The target was snaclec 6-like, a protein from oysters of the genus Saccostrea, and the sequence used may represent a single domain of it. Its binding site combined a helical stretch with neighbouring loops.

Target sequence: MSKVSEILFFFVLVSFVHKQGYTAYVCQDGWSGFGEDCYQFLGEFEFIHAVTICANLGANVLELQSSLEEKWVDLQCRIRDCLSGAWLGISDLSEERKFLSVSQARPPQYLHWGWGELFDKNSGENCVALSKRKRAWVTTSCLSKYNIVCKKPMSFI

Starting sequence of the 92-residue minibinder: MSRREREREEREAREGYNRALRLYKLYLMTDDKEVANSVARLFVGAARKVLSSRSPKYRRKIKKLIRLMLRQRKKNGNEDENDEVLRELLFQ

This is the structural model for those sequences.
């Protein structure tokens, strides 16, 4: 096929897909896909930066929905050399010992607390991270530094 | 309005208030002016949503929280356009 034919074939294919209403779920450049969601890993910062940065990106701080998602994020943190793990979008800042999602202010459906973590929690540990070392959730100071992970649903083109 | 609709609206107002309260507490933890103003912007959005509810309880609670936020922002010298919006919300 000539180069002109390849260009024309590409434009016809793009036009055909658009006319038929067929779309694909994708993630924009710089975001990694897993399941039906897109993720961006943005370096080690305090929790407040996770909240503000993810909001500016039209996303939420990572809220884990399953063990499979958690294992994928844990692997991503190891590949990317996250220092201590990743922030989770859950806190008890609004009411001590009542952990609510950042996005919805509701208790999460999936939980993976490290052994003894909530029993040994002190009052200054109002934020939650997926710990690289424990491979489970830990309570920690909101002033600690963990990798920011922003999550948003895939959109289609 | 049915009992189930009233209960749902009350629950949603509580959830919105808890989101605003979390943002207020995060605001108290930072001394970075640019970050503090970003959090204040998010707080305005959360407070507006609570005030759109018909829950007298949470409308009172969020107005009290707005006054606390305004006082803290004045104390910190961080006032901007968000403070004007917050003042307007107190009269809704």
């Amino acid at each position: 096929m000539s180069k002109v034919s390849e260009i024309l074939f590409f434009f016809v294919l793009v036009s055909f897909v658009h006319k038929q209403g067929y779309t694909a779920y994708v993630c924009q450049d710089g975001w990694s896909g897993f399941g039906e969601d897109c993720y961006q890993f943005l370096g080690e910062f305090e929790f407040i930066h996770a909240v503000t940065i993810c909001a500016n990106l039209g996303a939420n701080v990572l809220e884990l929905q399953s063990s499979l998602e958690e294992k994928w994020v844990d692997l991503q943190c190891r590949i990317r050399d996250c220092l201590s793990g990743a922030w989770l979008g859950i806190s008890d800042l609004s009411e001590e010992r009542k952990f609510l999602s950042v996005s919805q202010a509701r208790p999460p459906q999936y939980l993976h607390w490290g052994w003894g973590e909530l029993f040994d929690k002190n009052s200054g540990e109002n934020c939650v991270a997926l710990s690289k070392r424990k491979r489970a959730w830990v309570t920690t100071s909101c002033l600690s530094k963990y990798n920011i992970v922003c999550k948003k649903p895939m959109s289609f083109i | 309005m049915s009992r189930r609709e009233r209960e749902r609206e009350e629950r949603e107002a509580r959830e919105g208030y808890n989101r605003a309260l979390r943002l207020y507490k995060l605001y108290l933890m930072t001394d970075d002016k640019e970050v503090a103003n970003s959090v204040a912007r998010l707080f305005v959005g959360a407070a507006r949503k609570v005030l759109s509810s018909r829950s007298p309880k949470y409308r009172r609670k969020i107005k009290k929280l707005i006054r606390l936020m305004l006082r803290q922002r004045k104390k910190n010298g961080n006032e901007d356009e968000n403070d004007e919006v917050l003042r307007e919300l107190l009269f809704q």

The helical part of the target site ran from Phe47 to Asn56, while the loops supplied residues including Leu93, Ser94, Val102 and Arg106. In the starting design, the binder's first helix lay mainly along the loops, and its second helix faced the helical part. All binding effects described here were predicted from computed structures, and none was measured. Each design was made from, and compared with, the best one so far, termed the reference.

## Design 1: Lys25 to Arg

Mutating Lys25 to Arg in the binder's first helix lowered computed binding. The lysine had rested against target Leu93 and hydrogen-bonded to its backbone. The variant could not be placed reliably, but since the charge was conserved, the shape of lysine may have mattered.

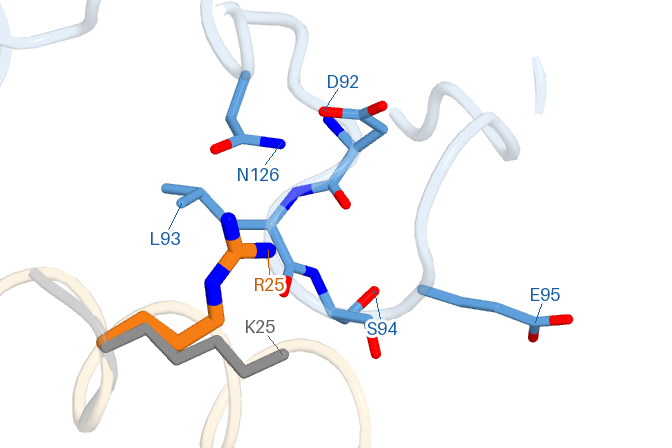
Lys25 to Arg is overlaid on the reference pose, with the old side chain in gray, the new one in orange and target residues, including Leu93 and Glu95, in blue. Here and below, any dashes link polar atoms that lie close in one sampled model; the text follows the consensus of the predictions, so the two can differ.

## Design 2: Arg19 to Glu

Arg19 to Glu, also in the first helix, was predicted to be very harmful. The arginine had only grazed target residues Val102 to Ala105, and no dependable pose emerged for the variant. Such sparse contacts did not explain the loss, although charge reversal may have contributed.

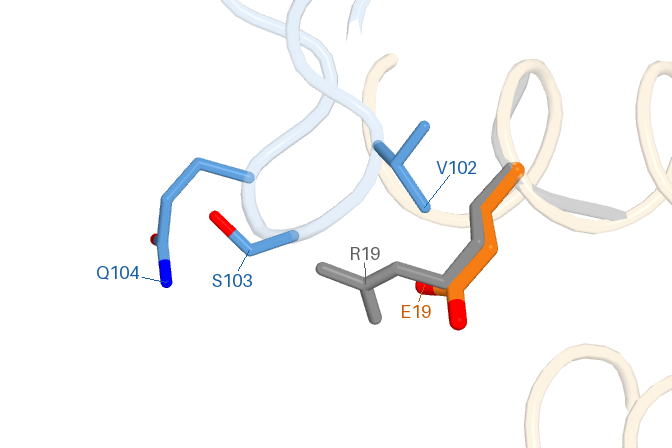
Arg19 to Glu is overlaid on the reference pose beside target Val102, Ser103 and Gln104.

## Design 3: Ser38 to Phe

Computed binding fell sharply with Ser38 to Phe in the second helix. Serine had sat against target Thr52, where an aromatic ring probably lacked room, though the variant's binding mode was uncertain.

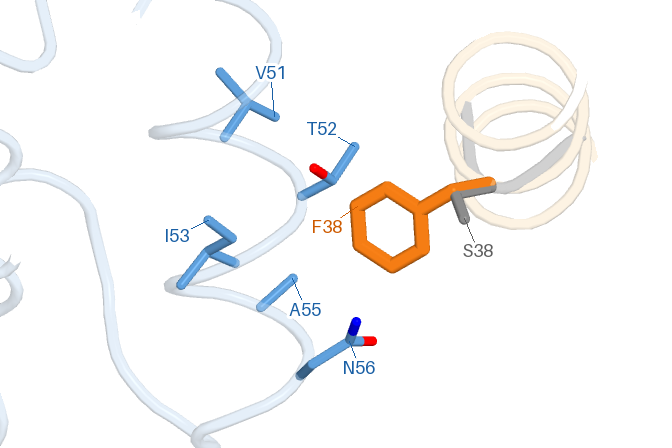
Ser38 to Phe is superimposed on the reference pose near target Thr52, Ala55 and Asn56.

## Design 4: Asn18 to Gln

With Asn18 to Gln in the first helix, computed binding went up. Asparagine had touched only target Ser94. Glutamine kept that contact, added a hydrogen bond to it and reached target Leu100, plausibly because its side chain is one methylene longer. This design became the reference.

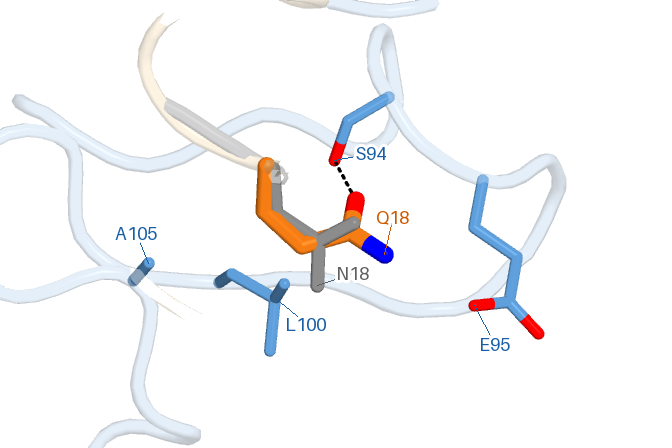
Asn18 to Gln is shown with target Ser94, Glu95 and Leu100.

## Design 5: Arg22 to Ile and Val39 to Ala

Arg22 to Ile in the first helix and Val39 to Ala in the second together raised computed binding greatly. Isoleucine gave up the arginine's hydrogen bond to the backbone of target Val102, but still packed against Leu93 and Val102 and added Ser94. A branched hydrocarbon may suit this largely nonpolar patch better than a long, charged side chain. Ala39 retained the valine's contact with target Ile48.

Elsewhere, binder Arg19 gained hydrogen bonds to the target backbone at Val102 and Ser103, and binder Leu26 reached target Cys142. Binder Glu15 lost contact with target Ala105, and Gln18 lost its hydrogen bond to target Ser94. Neither mutation could be credited separately, and both were carried into the new reference.

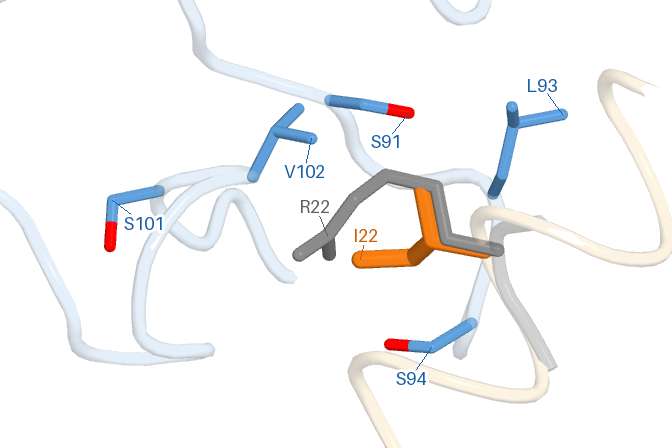
Arg22 to Ile is shown among target Leu93, Ser94 and Val102.

## Design 6: Ile22 to Leu and Ala39 to Arg

Combining Ile22 to Leu with Ala39 to Arg was predicted to be strongly harmful. Leu22 kept target Val102 but lost Leu93 and Ser94. Arg39 still met target Ile48, yet binder Leu26, Val35 and Ser38 lost target Cys142, Ile48 and Thr52, respectively, while binder Met29 gained Leu93. Altered branching, the bulky arginine or both may have disturbed the fit.

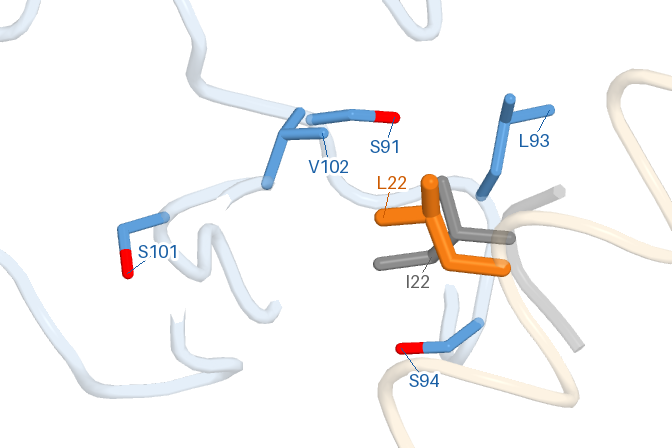
Ile22 to Leu appears with target Leu93, Ser94 and Val102.

## Design 7: Leu26 to Ile

Computed binding went down with Leu26 to Ile in the first helix. Leucine had contacted a hydrophobic cluster of target Phe47, Ile48, Leu93 and Cys142. Isoleucine no longer reached Cys142, although binder Met29 picked up Leu93. Because the two side chains are isomers, the result suggested that shape mattered here.

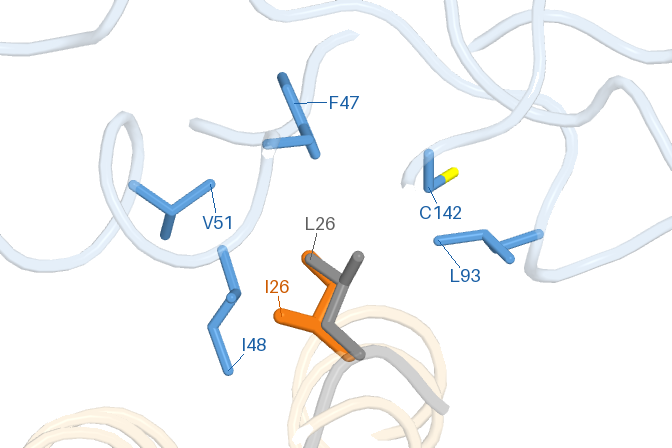
Leu26 to Ile is shown with target Phe47, Ile48, Leu93 and Cys142.

## Design 8: Ala39 to Phe and Leu42 to Arg

Two second-helix mutations, Ala39 to Phe and Leu42 to Arg, produced a large drop in computed binding. Phe39 touched target Val51 as well as Ile48. However, Leu42 had lain against target Val51, Thr52 and Ala55, whereas arginine only skimmed Thr52, Ala55 and Asn56. Binder Leu26, Val35 and Ser38 also lost contacts. Crowding at position 39 and reduced nonpolar packing at 42 were both plausible causes.

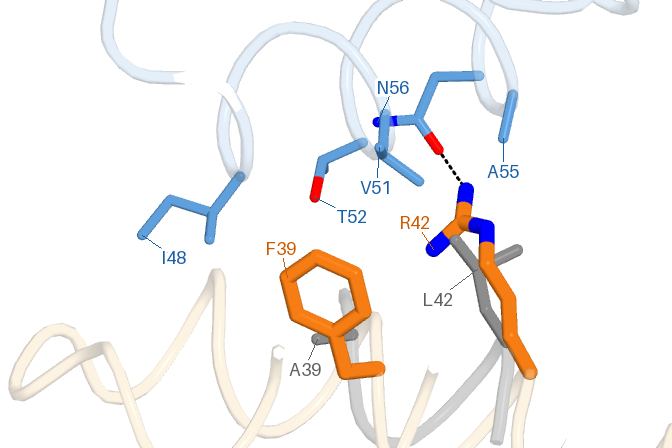
Ala39 to Phe and Leu42 to Arg appear beside target Ile48, Val51, Thr52 and Ala55.

## Design 9: Glu15 to Asp and Leu26 to Asn

Glu15 to Asp with Leu26 to Asn, both in the first helix, was predicted to do considerable harm. Asp15 preserved the salt bridge to target Arg106 without the glutamate's packing, and binder Gln18 regained its hydrogen bond to target Ser94. Asn26 retained only Ile48 of the target's hydrophobic cluster. A polar amide in that setting seemed the likelier cause, though it was not tested alone.

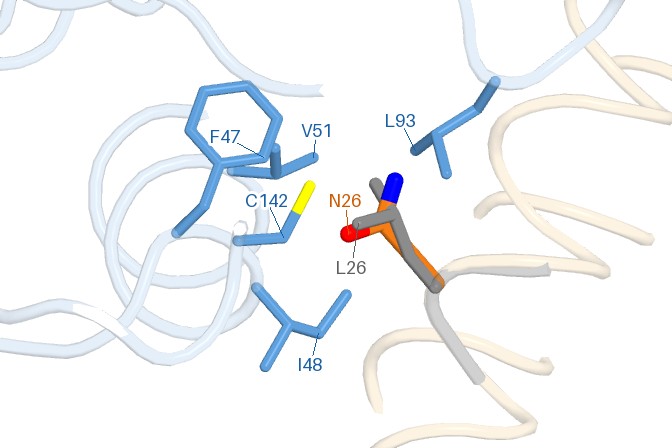
Leu26 to Asn is drawn with target Phe47, Ile48, Leu93 and Cys142.

## Design 10: Glu15 to Gln

Glu15 to Gln was predicted to be harmless. The neutral amide lost the salt bridge to target Arg106 and merely brushed that loop, implying that the ion pair contributed little, as is common where water competes for charges. With no gain, the reference kept Glu15.

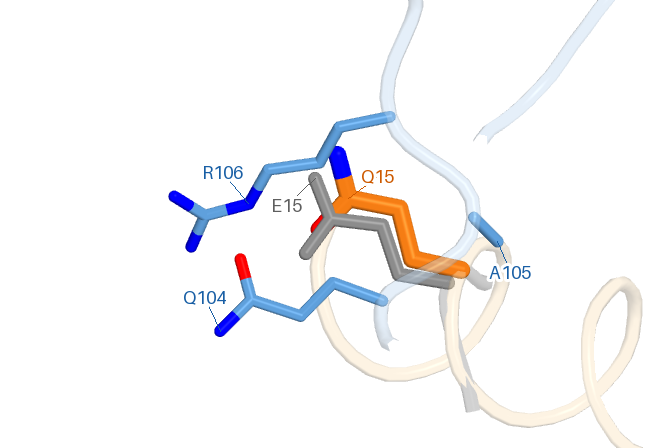
Glu15 to Gln is shown near target Gln104, Ala105 and Arg106.

## Design 11: Leu26 to Lys

Leu26 to Lys sent computed binding steeply down. No trustworthy pose was obtained, but in the leucine's place lysine would bring a charge among target Phe47, Ile48 and Leu93, probably at a high cost in lost hydration.

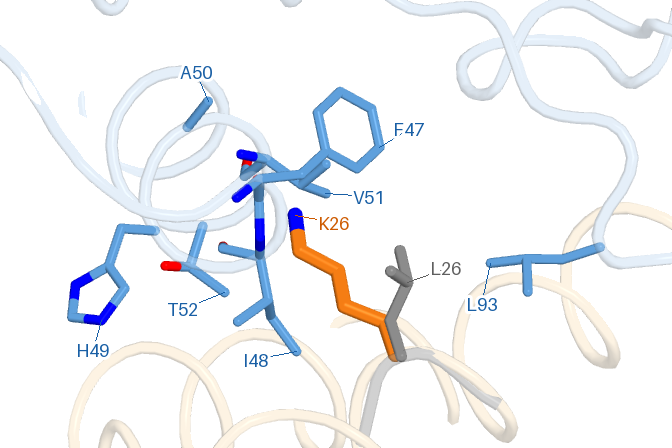
Leu26 to Lys is overlaid on the reference pose among target Phe47, Ile48 and Leu93.

## Design 12: Glu15 to Pro and Ala39 to Arg

Pairing Glu15 to Pro with Ala39 to Arg was predicted to be very harmful. Proline lost the interactions with target Arg106. Arg39 touched target Ile48 and hydrogen-bonded to its backbone, but binder Leu26 and Leu42 parted from target Cys142 and Thr52, respectively. Proline may have distorted the first helix, or arginine may have crowded the interface despite its new bond.

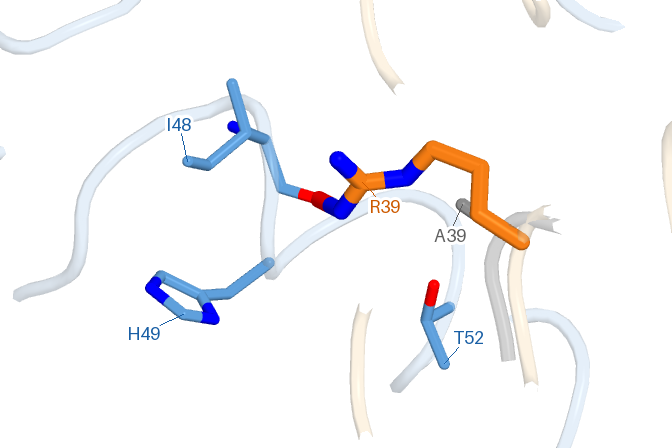
Ala39 to Arg appears with target Ile48, His49 and Thr52.

## Design 13: Glu15 to Asp and Met29 to Val

Computed binding decreased when Glu15 to Asp accompanied Met29 to Val, at the end of the first helix. Asp15 scarcely reached target Arg106, position 29 exchanged target Cys142 for Leu143, and binder Gln18 lost target Leu100. Since the salt bridge had appeared dispensable in design 10, the shorter side chain at 29 was a plausible but unproven cause.

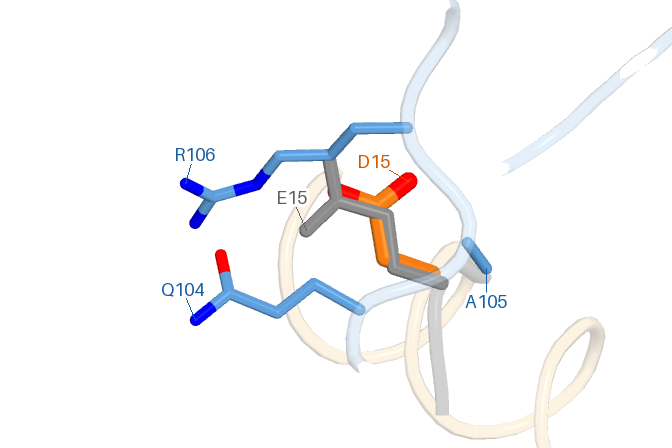
Glu15 to Asp is drawn beside target Gln104, Ala105 and Arg106.

## Design 14: Ile22 to Tyr and Leu26 to Val

Ile22 to Tyr together with Leu26 to Val lowered computed binding greatly. Both original residues had packed against target Leu93 and its surroundings, and the variant could not be positioned with confidence. Tyrosine may have been too large, valine too short, or both.

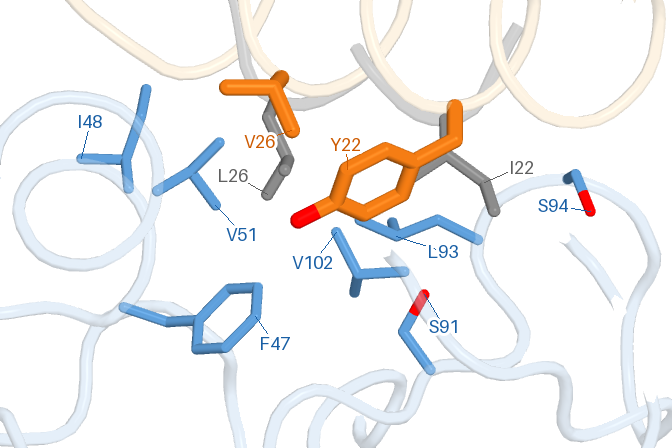
Ile22 to Tyr and Leu26 to Val are superimposed on the reference pose with target Phe47, Ile48, Leu93 and Val102.

## Design 15: Gln18 to Lys

Gln18 to Lys left computed binding essentially unchanged. Lysine maintained the contact with target Leu100 and also touched Ser94, suggesting that reach mattered more than charge at this position. The reference retained Gln18.

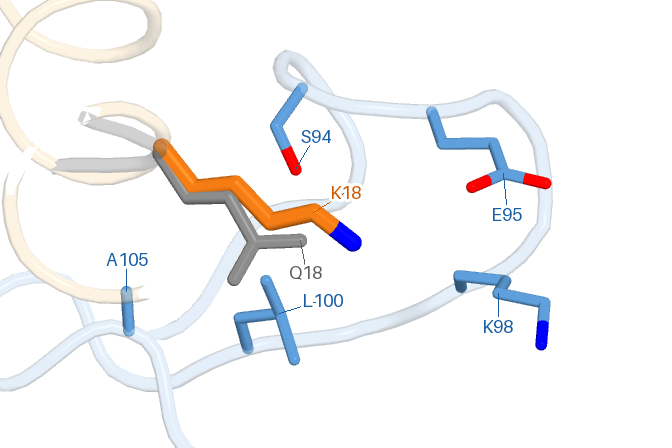
Gln18 to Lys is shown with target Ser94, Glu95, Lys98 and Leu100.

## Design 16: Leu42 to Ile

The predicted effect of Leu42 to Ile was neutral, and the mutation was not adopted. Both isomers contacted target Val51, Thr52 and Ala55, so this surface appeared less sensitive to branching than the cluster around binder position 26.

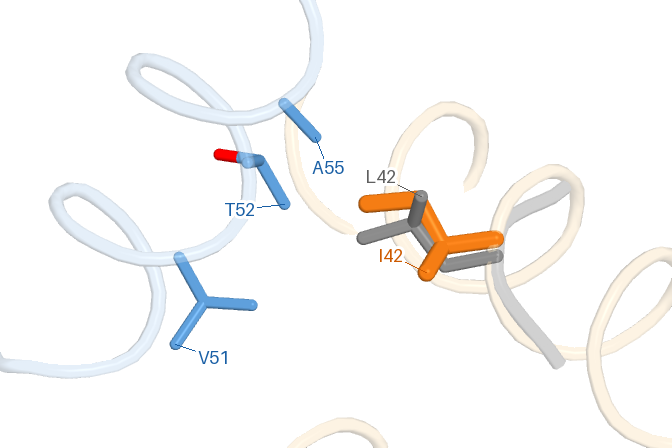
Leu42 to Ile appears beside target Val51, Thr52 and Ala55.

## Design 17: Glu15 to Arg

Glu15 to Arg was predicted to be harmless, and the reference stood. Arginine lay against target Ala105 and Arg106, replacing the salt bridge with neighbouring positive charges. Tolerance of this reversal again suggested that charge mattered little here.

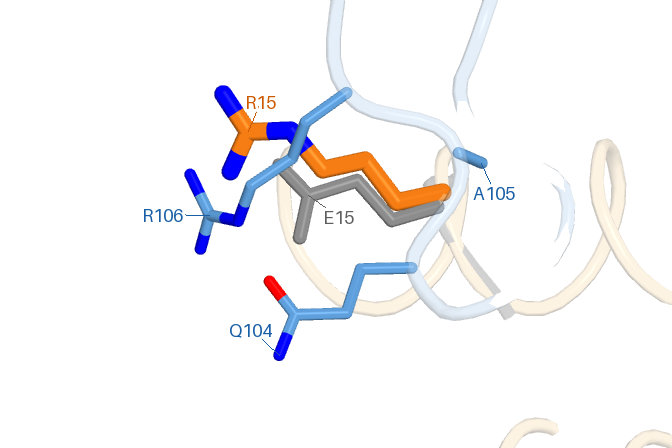
Glu15 to Arg is shown with target Gln104, Ala105 and Arg106.

## The resulting binder and the target's preferences

Design 5 was the best overall. It carried Asn18 to Gln, Arg22 to Ile and Val39 to Ala, had a confidently modelled interface, and was predicted to bind far better than the starting design.

Final sequence: MSRREREREEREAREGYQRALILYKLYLMTDDKEVANSAARLFVGAARKVLSSRSPKYRRKIKKLIRLMLRQRKKNGNEDENDEVLRELLFQ

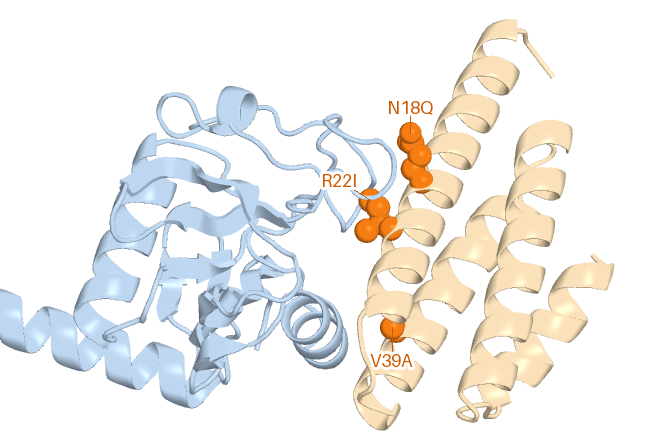
The final complex is shown with the target in pale blue, the binder in pale orange and side chains that differ from the start as orange spheres.

The predictions favored a closely fitted hydrophobic centre, with binder Leu26 against target Phe47, Ile48, Leu93 and Cys142, and binder Ile22 against target Leu93 and Val102. On the second helix, they favored leucine or isoleucine at 42 and small side chains at 38 and 39, facing the target's helical stretch. The evidence for positions 22 and 39 came only from paired mutations.

Around this centre, the models preferred binder Arg19 and Lys25, both hydrogen-bonded to the backbone of the target's loops, and a long polar side chain, glutamine or lysine, at 18. Position 15 accepted glutamate, glutamine or arginine. The predictions argued against polar, charged or beta-branched residues at 26, bulk at 38 and probably 39, glutamate at 19 and arginine at 25.